Side-chain variants of a minibinder against a Rhodobacterales antibiotic biosynthesis monooxygenase

Our target is an antibiotic biosynthesis monooxygenase from Rhodobacterales, modelled as this sequence: MTQIAETVTFKLAADVTKEDFVNIMKGTESFVRNADGFVFRRLSAGDDGLWTDTVIWADMDCAQSAAAAFPKQDFAPAVMAAIAPDTVTMRHDAIHWTIGAS

Our starting design is an 80-residue minibinder: SEERRARRLARAVVANLGRVFRQRAPVARRRGLRLKLAEDLRGFIGAFRRAVADMRPANRALVERPVSEWDRRVEEYRRQ

Predicted complex (target, then binder):
């Protein structure tokens, strides 16, 4: 069974600050933490304003199930509204090697 | 502000429901998944309605306008 790196990149809507966005994304924590196959998540941003949301899933079925459930969640409209819609990319990559601090 | 949040939500309705419908409808028709897609879109609509349920009426109306349009289009799609 091969773990999957789900990598989403995007820019924020013009009137959304970094702090506003982080607070919105914190609202997704319970859903993601409790989703079947969840392993790890980080949210980062570059100096050019490009954000990267990375989630590690136990397999592709888990990643796909979470993606299908996400738009129906009560927090999903706020997330969608904070992101500039024409800037989104998504990849699902098989993980071949990982090193953690533990 | 509540009004700014409502305006962002209204734009998100238009952008996201339109994109999902354009991307998935042709494939759903070919694969016999039209009713599944219609149910998914109603779920998206429901989430938007819940997100504005506690807003002042004027701000809720900003979002309900495109939501109601999509609700009608989803029903028309379901009947095909």
């Amino acid at each position: 069974m091969t773990q999957i790196a789900e990598t989403v990149t995007f820019k924020l809507a013009a009137d959304v600050t970094k702090e506003d966005f982080v607070n919105i994304m914190k609202g997704t924590e319970s859903f993601v933490r409790n989703a079947d196959g969840f392993v790890f998540r980080r949210l980062s941003a570059g100096d050019d304003g490009l954000w990267t949301d990375t989630v590690i899933w136990a397999d592709m079925d888990c990643a796909q199930s979470a993606a299908a459930a996400f738009p129906k969640q009560d927090f999903a409209p706020a997330v969608m509204a904070a992101i500039a819609p024409d800037t989104v990319t998504m990849r699902h990559d098989a993980i071949h090697w990982t090193i953690g601090a533990s | 502000s509540e009004e700014r949040r409502a305006r962002r939500l209204a734009r998100a309705v238009v952008a996201n429901l339109g994109r999902v419908f354009r991307q998935r409808a042709p494939v759903a028709r070919r694969r016999g998944l039209r009713l599944k897609l219609a149910e998914d879109l109603r779920g998206f609509i429901g989430a938007f309605r819940r997100a504005v349920a506690d807003m002042r009426p004027a701000n809720r109306a900003l979002v309900e306008r495109p939501v109601s349009e999509w609700d009608r289009r989803v029903e028309e799609y379901r009947r095909q």

The site centres on a largely helical stretch of the target, from Ala68 to Pro85. Here Pro71, Pro77, Met80 and Ala81 offer nonpolar surface, while Lys72 and Asp74 supply charge. A separate target loop adds Ala13, Asp15 and Val16. The binder's first helix faces that loop and the region around Ala81, and its second runs past Pro71 and Pro77.

All the structures and binding effects we will discuss come from computation, not experiment. We compare each variant with the reference, the best design so far, which at first is the starting design.

Variant 1. We begin with R8L, in the binder's first helix, where Arg8 forms a salt bridge with target Asp15 and rests against Val16. Per the model, binding moves neither up nor down to any real degree, so we keep the reference. Leucine only grazes target Ala13, Ala14, Val16 and Ala81. The salt bridge is gone, which suggests that it contributes little in this particular design.

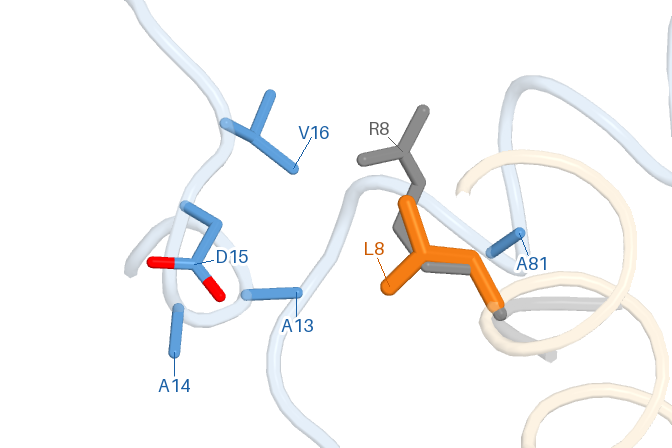
R8L beside target Asp15, Val16 and Ala81, with the old side chain in gray, the new one in orange and target residues in blue. Each close-up shows one of several predicted models, with close polar atoms joined by dashes; the text goes by what most predictions agree on, which may be fewer bonds.

Variant 2. One turn along, A12Y replaces an alanine that sits against target Met80 and Ala81. The predicted outcome is a large loss of binding, and alanine stays. The model cannot place this binder reliably, so we have no new contacts to inspect. Probably the aromatic ring needs more room than this spot offers.

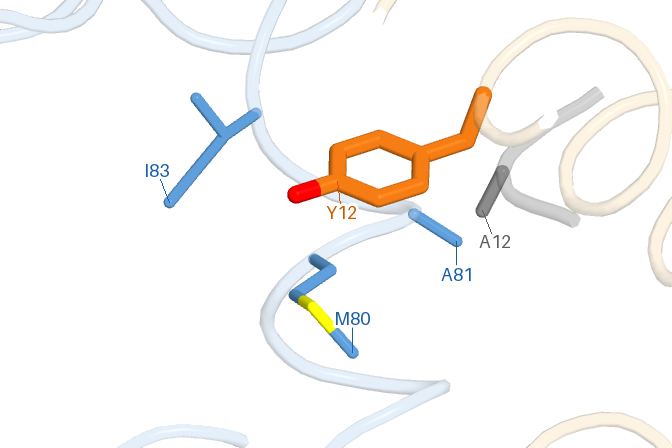
A12Y with target Met80, Ala81 and Ile83.

Variant 3. R4N changes an arginine near the binder's amino terminus that leans on target Asp15. Carrying it, the binder forms a predicted interaction that roughly matches that of the reference, which we retain. The shorter, neutral asparagine hardly reaches Asp15, so the original contact seems to count for little here.

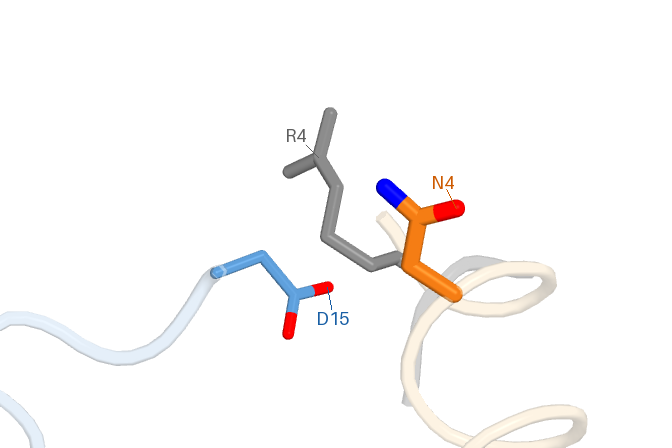
R4N next to target Asp15.

Variant 4. Next door, R5Y replaces an arginine that has no consistent contact with the target. The mutation is a large gain for computed binding, and this variant becomes the reference. Tyr5 lies against target Ala81, which binder Ala12 no longer contacts. Binder Arg4 gains a salt bridge to target Asp15, and binder Arg8 a hydrogen bond to the Ala81 backbone. The ring plausibly covers nonpolar surface and settles the helix where both arginines can engage.

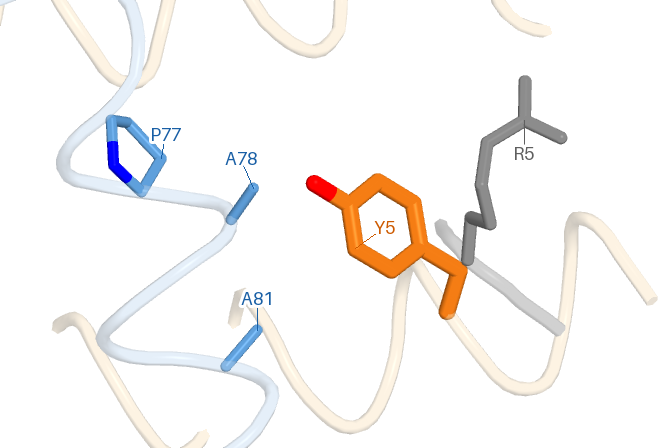
R5Y with target Pro77, Ala78 and Ala81.

Variant 5. Now consider L9F, at a first-helix leucine nestled against target Pro77 and Ala81. Were the binder to take it on, the expected result would be a large loss of binding, so we keep leucine. No dependable bound arrangement emerges. Both side chains are hydrophobic, which points to the size and rigid shape of phenylalanine as the likely trouble.

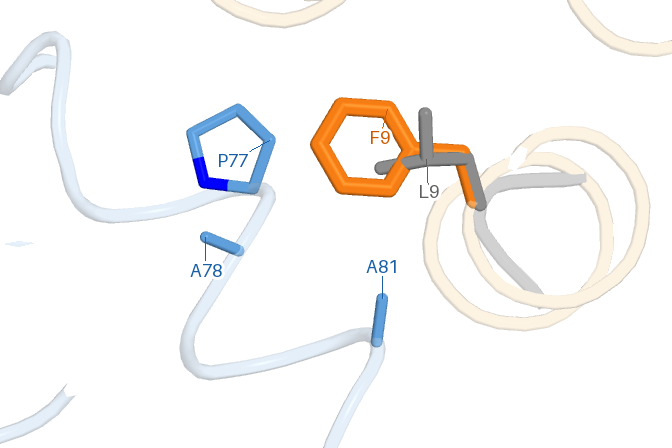
L9F laid onto the reference's pose, with target Pro77, Ala78 and Ala81.

Variant 6. R8H returns us to binder Arg8, which now lies against target Asp15 and Ala81, pairing with the charge of one and hydrogen bonding to the backbone of the other. Per the model, binding moves downward, and the reference stands. Histidine touches target Ala13 and Ala81 and hydrogen bonds to the Ala14 backbone, while binder Phe44 trades target Met80 for Lys72. These contacts apparently fail to replace what the longer, charged arginine provides.

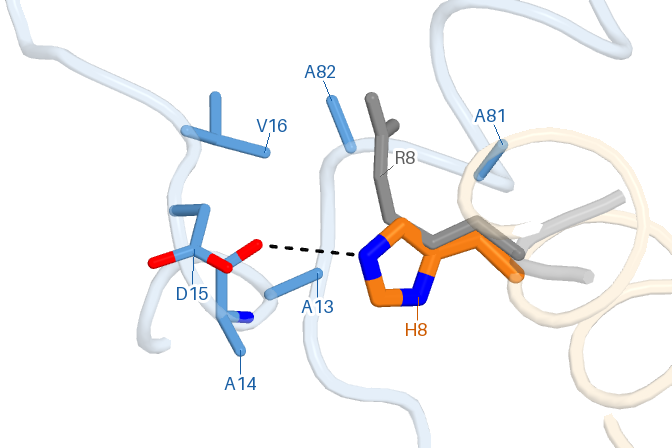
R8H among target Ala13, Ala14, Asp15 and Ala81.

Variant 7. With A12I, we replace the binder alanine that now touches just Met80 on the target. The computed outcome is a steep loss of binding, so Ala12 remains. Isoleucine reaches both Met80 and Ala81, and binder Arg50 settles against target Asp74. However, binder Leu9 loses Ala81 and binder Asn16 loses Met80. We can infer that the added bulk props its neighbours away from the surface.

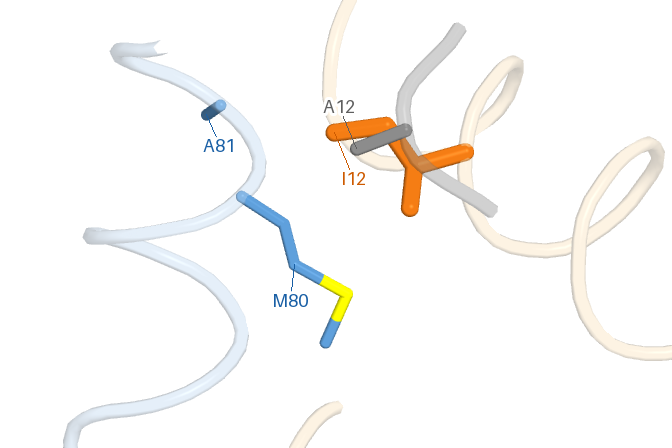
A12I facing target Met80 and Ala81.

Variant 8. Moving to the second helix, A47I changes an alanine that rests on target Pro77. With this mutation, the binder's modelled interaction is far weaker than that of the reference, and we set it aside. Isoleucine keeps Pro77 and adds target Lys72, but the binder's first helix loses the Arg4 salt bridge, the Tyr5 contact and the Arg8 hydrogen bond. Extra volume under one helix may tilt the other out of position.

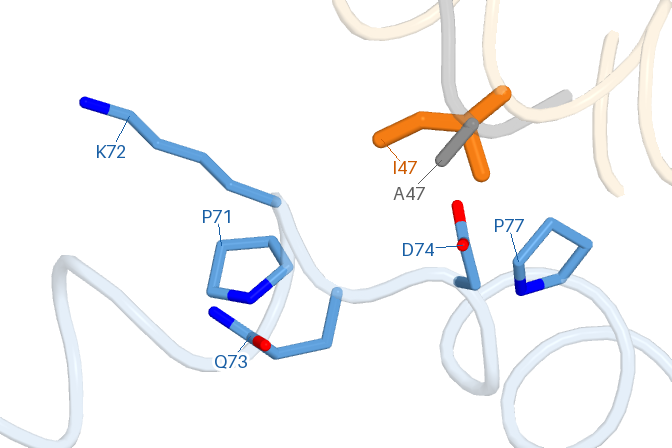
A47I with target Pro71, Lys72, Asp74 and Pro77.

Variant 9. On the same helix, F44K replaces a phenylalanine that covers target Pro71 and Met80. This is a large loss for predicted binding, and the reference is unchanged. The model finds no trustworthy placement for the binder. A likely cause is the cost of pulling a charged group out of water and setting it against nonpolar surface, near the target's own positive Lys72.

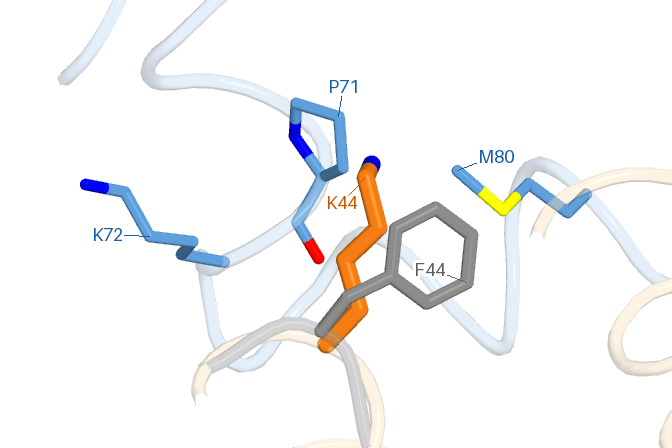
F44K laid onto the reference's pose, with target Pro71, Lys72 and Met80.

Variant 10. Y5I exchanges the binder tyrosine lying on target Ala81 for isoleucine. Were we to adopt it, predicted binding would fall sharply, so tyrosine stays. Isoleucine makes no lasting target contact. Binder Ala12 regains Ala81, but binder Arg8 loses both its packing and its hydrogen bond there, and binder Phe48 leaves target Met80. Hydrophobicity alone seems insufficient at position 5, where the ring's reach and flat face probably matter.

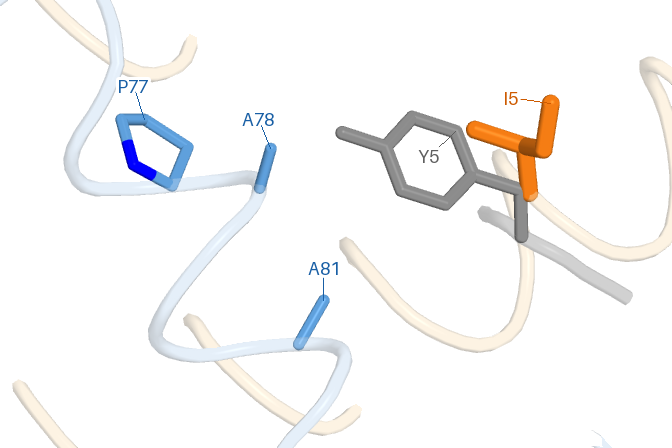
Y5I near target Pro77, Ala78 and Ala81.

Variant 11. F48L alters a second-helix phenylalanine that spans target Pro77 and Met80. In the model, binding moves downward relative to the reference, so Phe48 is retained. Leucine holds on to Pro77 but misses Met80, presumably because it is too small to bridge the two.

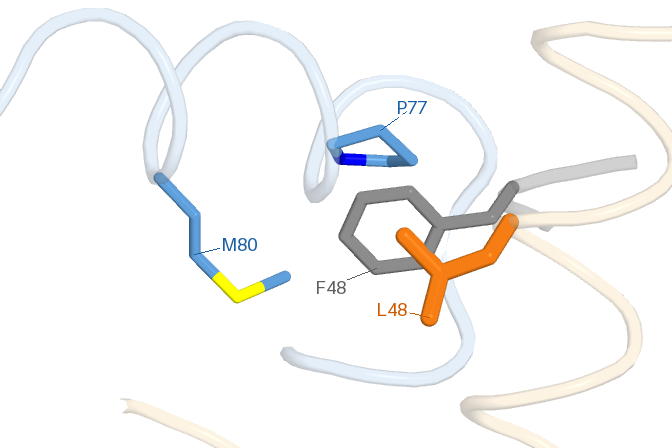
F48L opposite target Pro77 and Met80.

Variant 12. R8I puts isoleucine in place of the binder arginine that links target Asp15 and the Ala81 backbone. The predicted outcome is a large loss of binding, and we keep arginine. There is no reliable complex to examine, but an isoleucine side chain can make neither polar bond. Why, then, is leucine tolerated in the starting design? Perhaps Arg8 matters more once Tyr5 is present and the backbone hydrogen bond has formed, though isoleucine's different branching could also contribute.

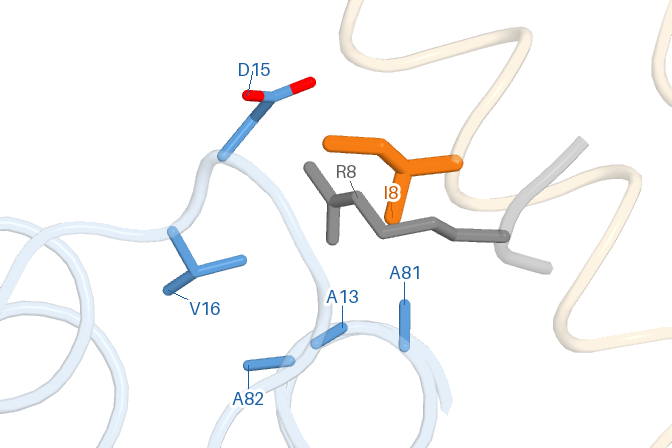
R8I with target Ala13, Asp15, Val16 and Ala81.

Variant 13. F44M revisits the binder phenylalanine over target Pro71 and Met80. Carrying methionine, the binder forms an interaction predicted to be far stronger than that of the reference, and this variant, with both Tyr5 and Met44, takes over that role. Met44 touches only Pro71, so the contacts alone do not explain the gain. One possibility is that a flexible, uncharged chain fits here more comfortably than a rigid ring.

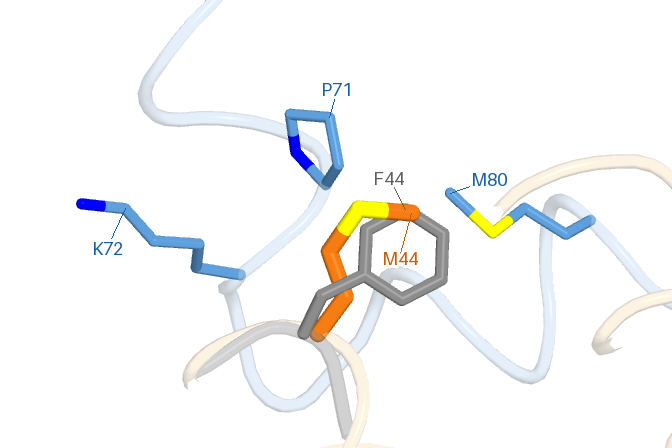
F44M beside target Pro71, Lys72 and Met80.

Variant 14. R8E reverses the charge of binder Arg8, which in this reference pairs with target Asp15, touches Val16 and Ala81, and hydrogen bonds to the Ala81 backbone. The mutation is a loss for modelled binding and is not carried forward. Glutamate merely brushes target Ala13 and Ala81, and binder Arg4 no longer lies against Asp15. The missing polar bonds, along with repulsion from Asp15, are the probable cause.

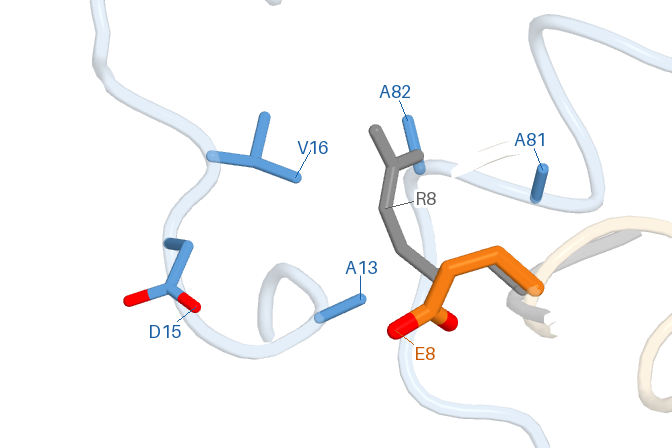
R8E among target Ala13, Asp15, Val16 and Ala81.

Variant 15. We meet A12Y again, now alongside Tyr5 and Met44, with binder Ala12 resting on target Met80. Were the binder to accept it, the computed result would be a large loss of binding, so alanine remains. Tyrosine does contact Met80, and binder Tyr5 picks up target Ala78. Yet on the binder's second helix, Asp40 loses its packing against target Lys72 and Phe48 loses Met80. As with isoleucine, bulk here appears to displace other parts of the interface.

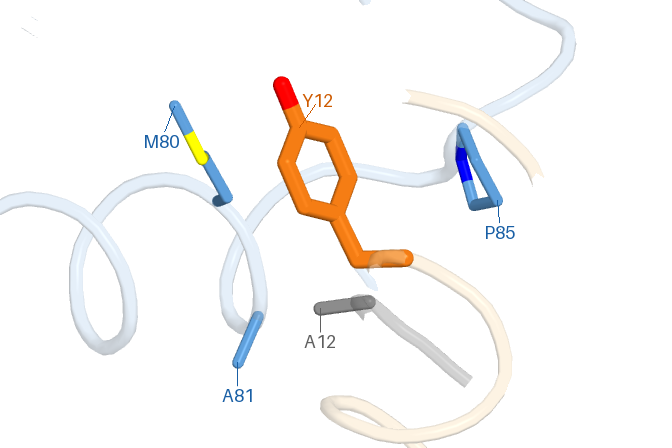
A12Y with target Met80, Ala81 and Pro85.

Variant 16. V27L changes a valine far along the binder's first helix, with no persistent target contact. Per the model, binding stays about level, and we keep the reference. Leucine does not engage the target either, as we might expect of a conservative change away from the interface.

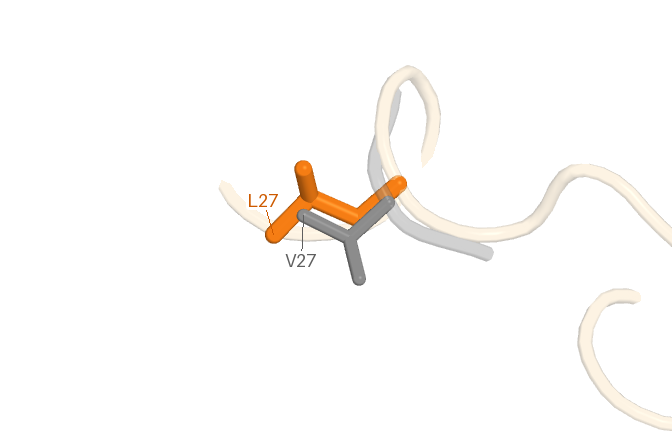
V27L, with no target residue near enough to be drawn.

The best design overall is variant 13, which carries R5Y and F44M. Its interface is modelled with confidence, and its predicted binding is far better than that of the starting design.

Here is its sequence: SEERYARRLARAVVANLGRVFRQRAPVARRRGLRLKLAEDLRGMIGAFRRAVADMRPANRALVERPVSEWDRRVEEYRRQ

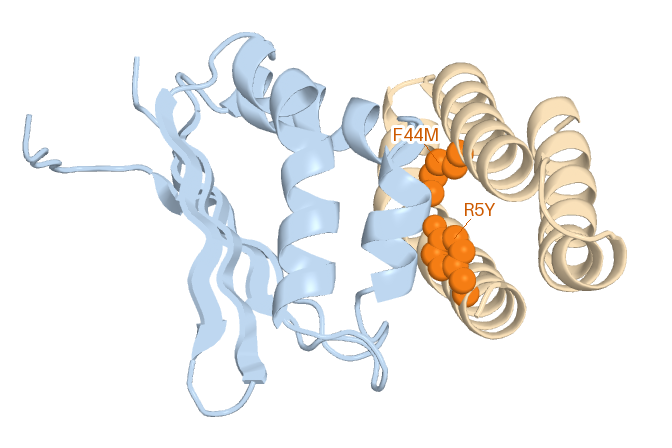
The whole final complex, with the target in pale blue, the binder in pale orange and the side chains from R5Y and F44M as orange spheres.

So what does this target want from a binder? The predictions favor closely fitted nonpolar side chains over target Pro71, Pro77, Met80 and Ala81. On the binder, that means a tyrosine ring at position 5, leucine at 9, flexible methionine at 44, and a phenylalanine at 48 to span Pro77 and Met80. Between them, positions 12 and 47 do best as small alanines.

Around this core, the predictions favor arginine at position 8, at least with Tyr5 present, where it reaches both target Asp15 and the Ala81 backbone. Binder Arg4, Asp40 and Arg50 form salt bridges with target Asp15, Lys72 and Asp74, respectively, though no variant isolates the worth of those bridges. The things to avoid, according to the model, are extra bulk at 9, 12 and 47, a positive charge at 44, a negative one at 8, and the loss of the rings at 5 and 48.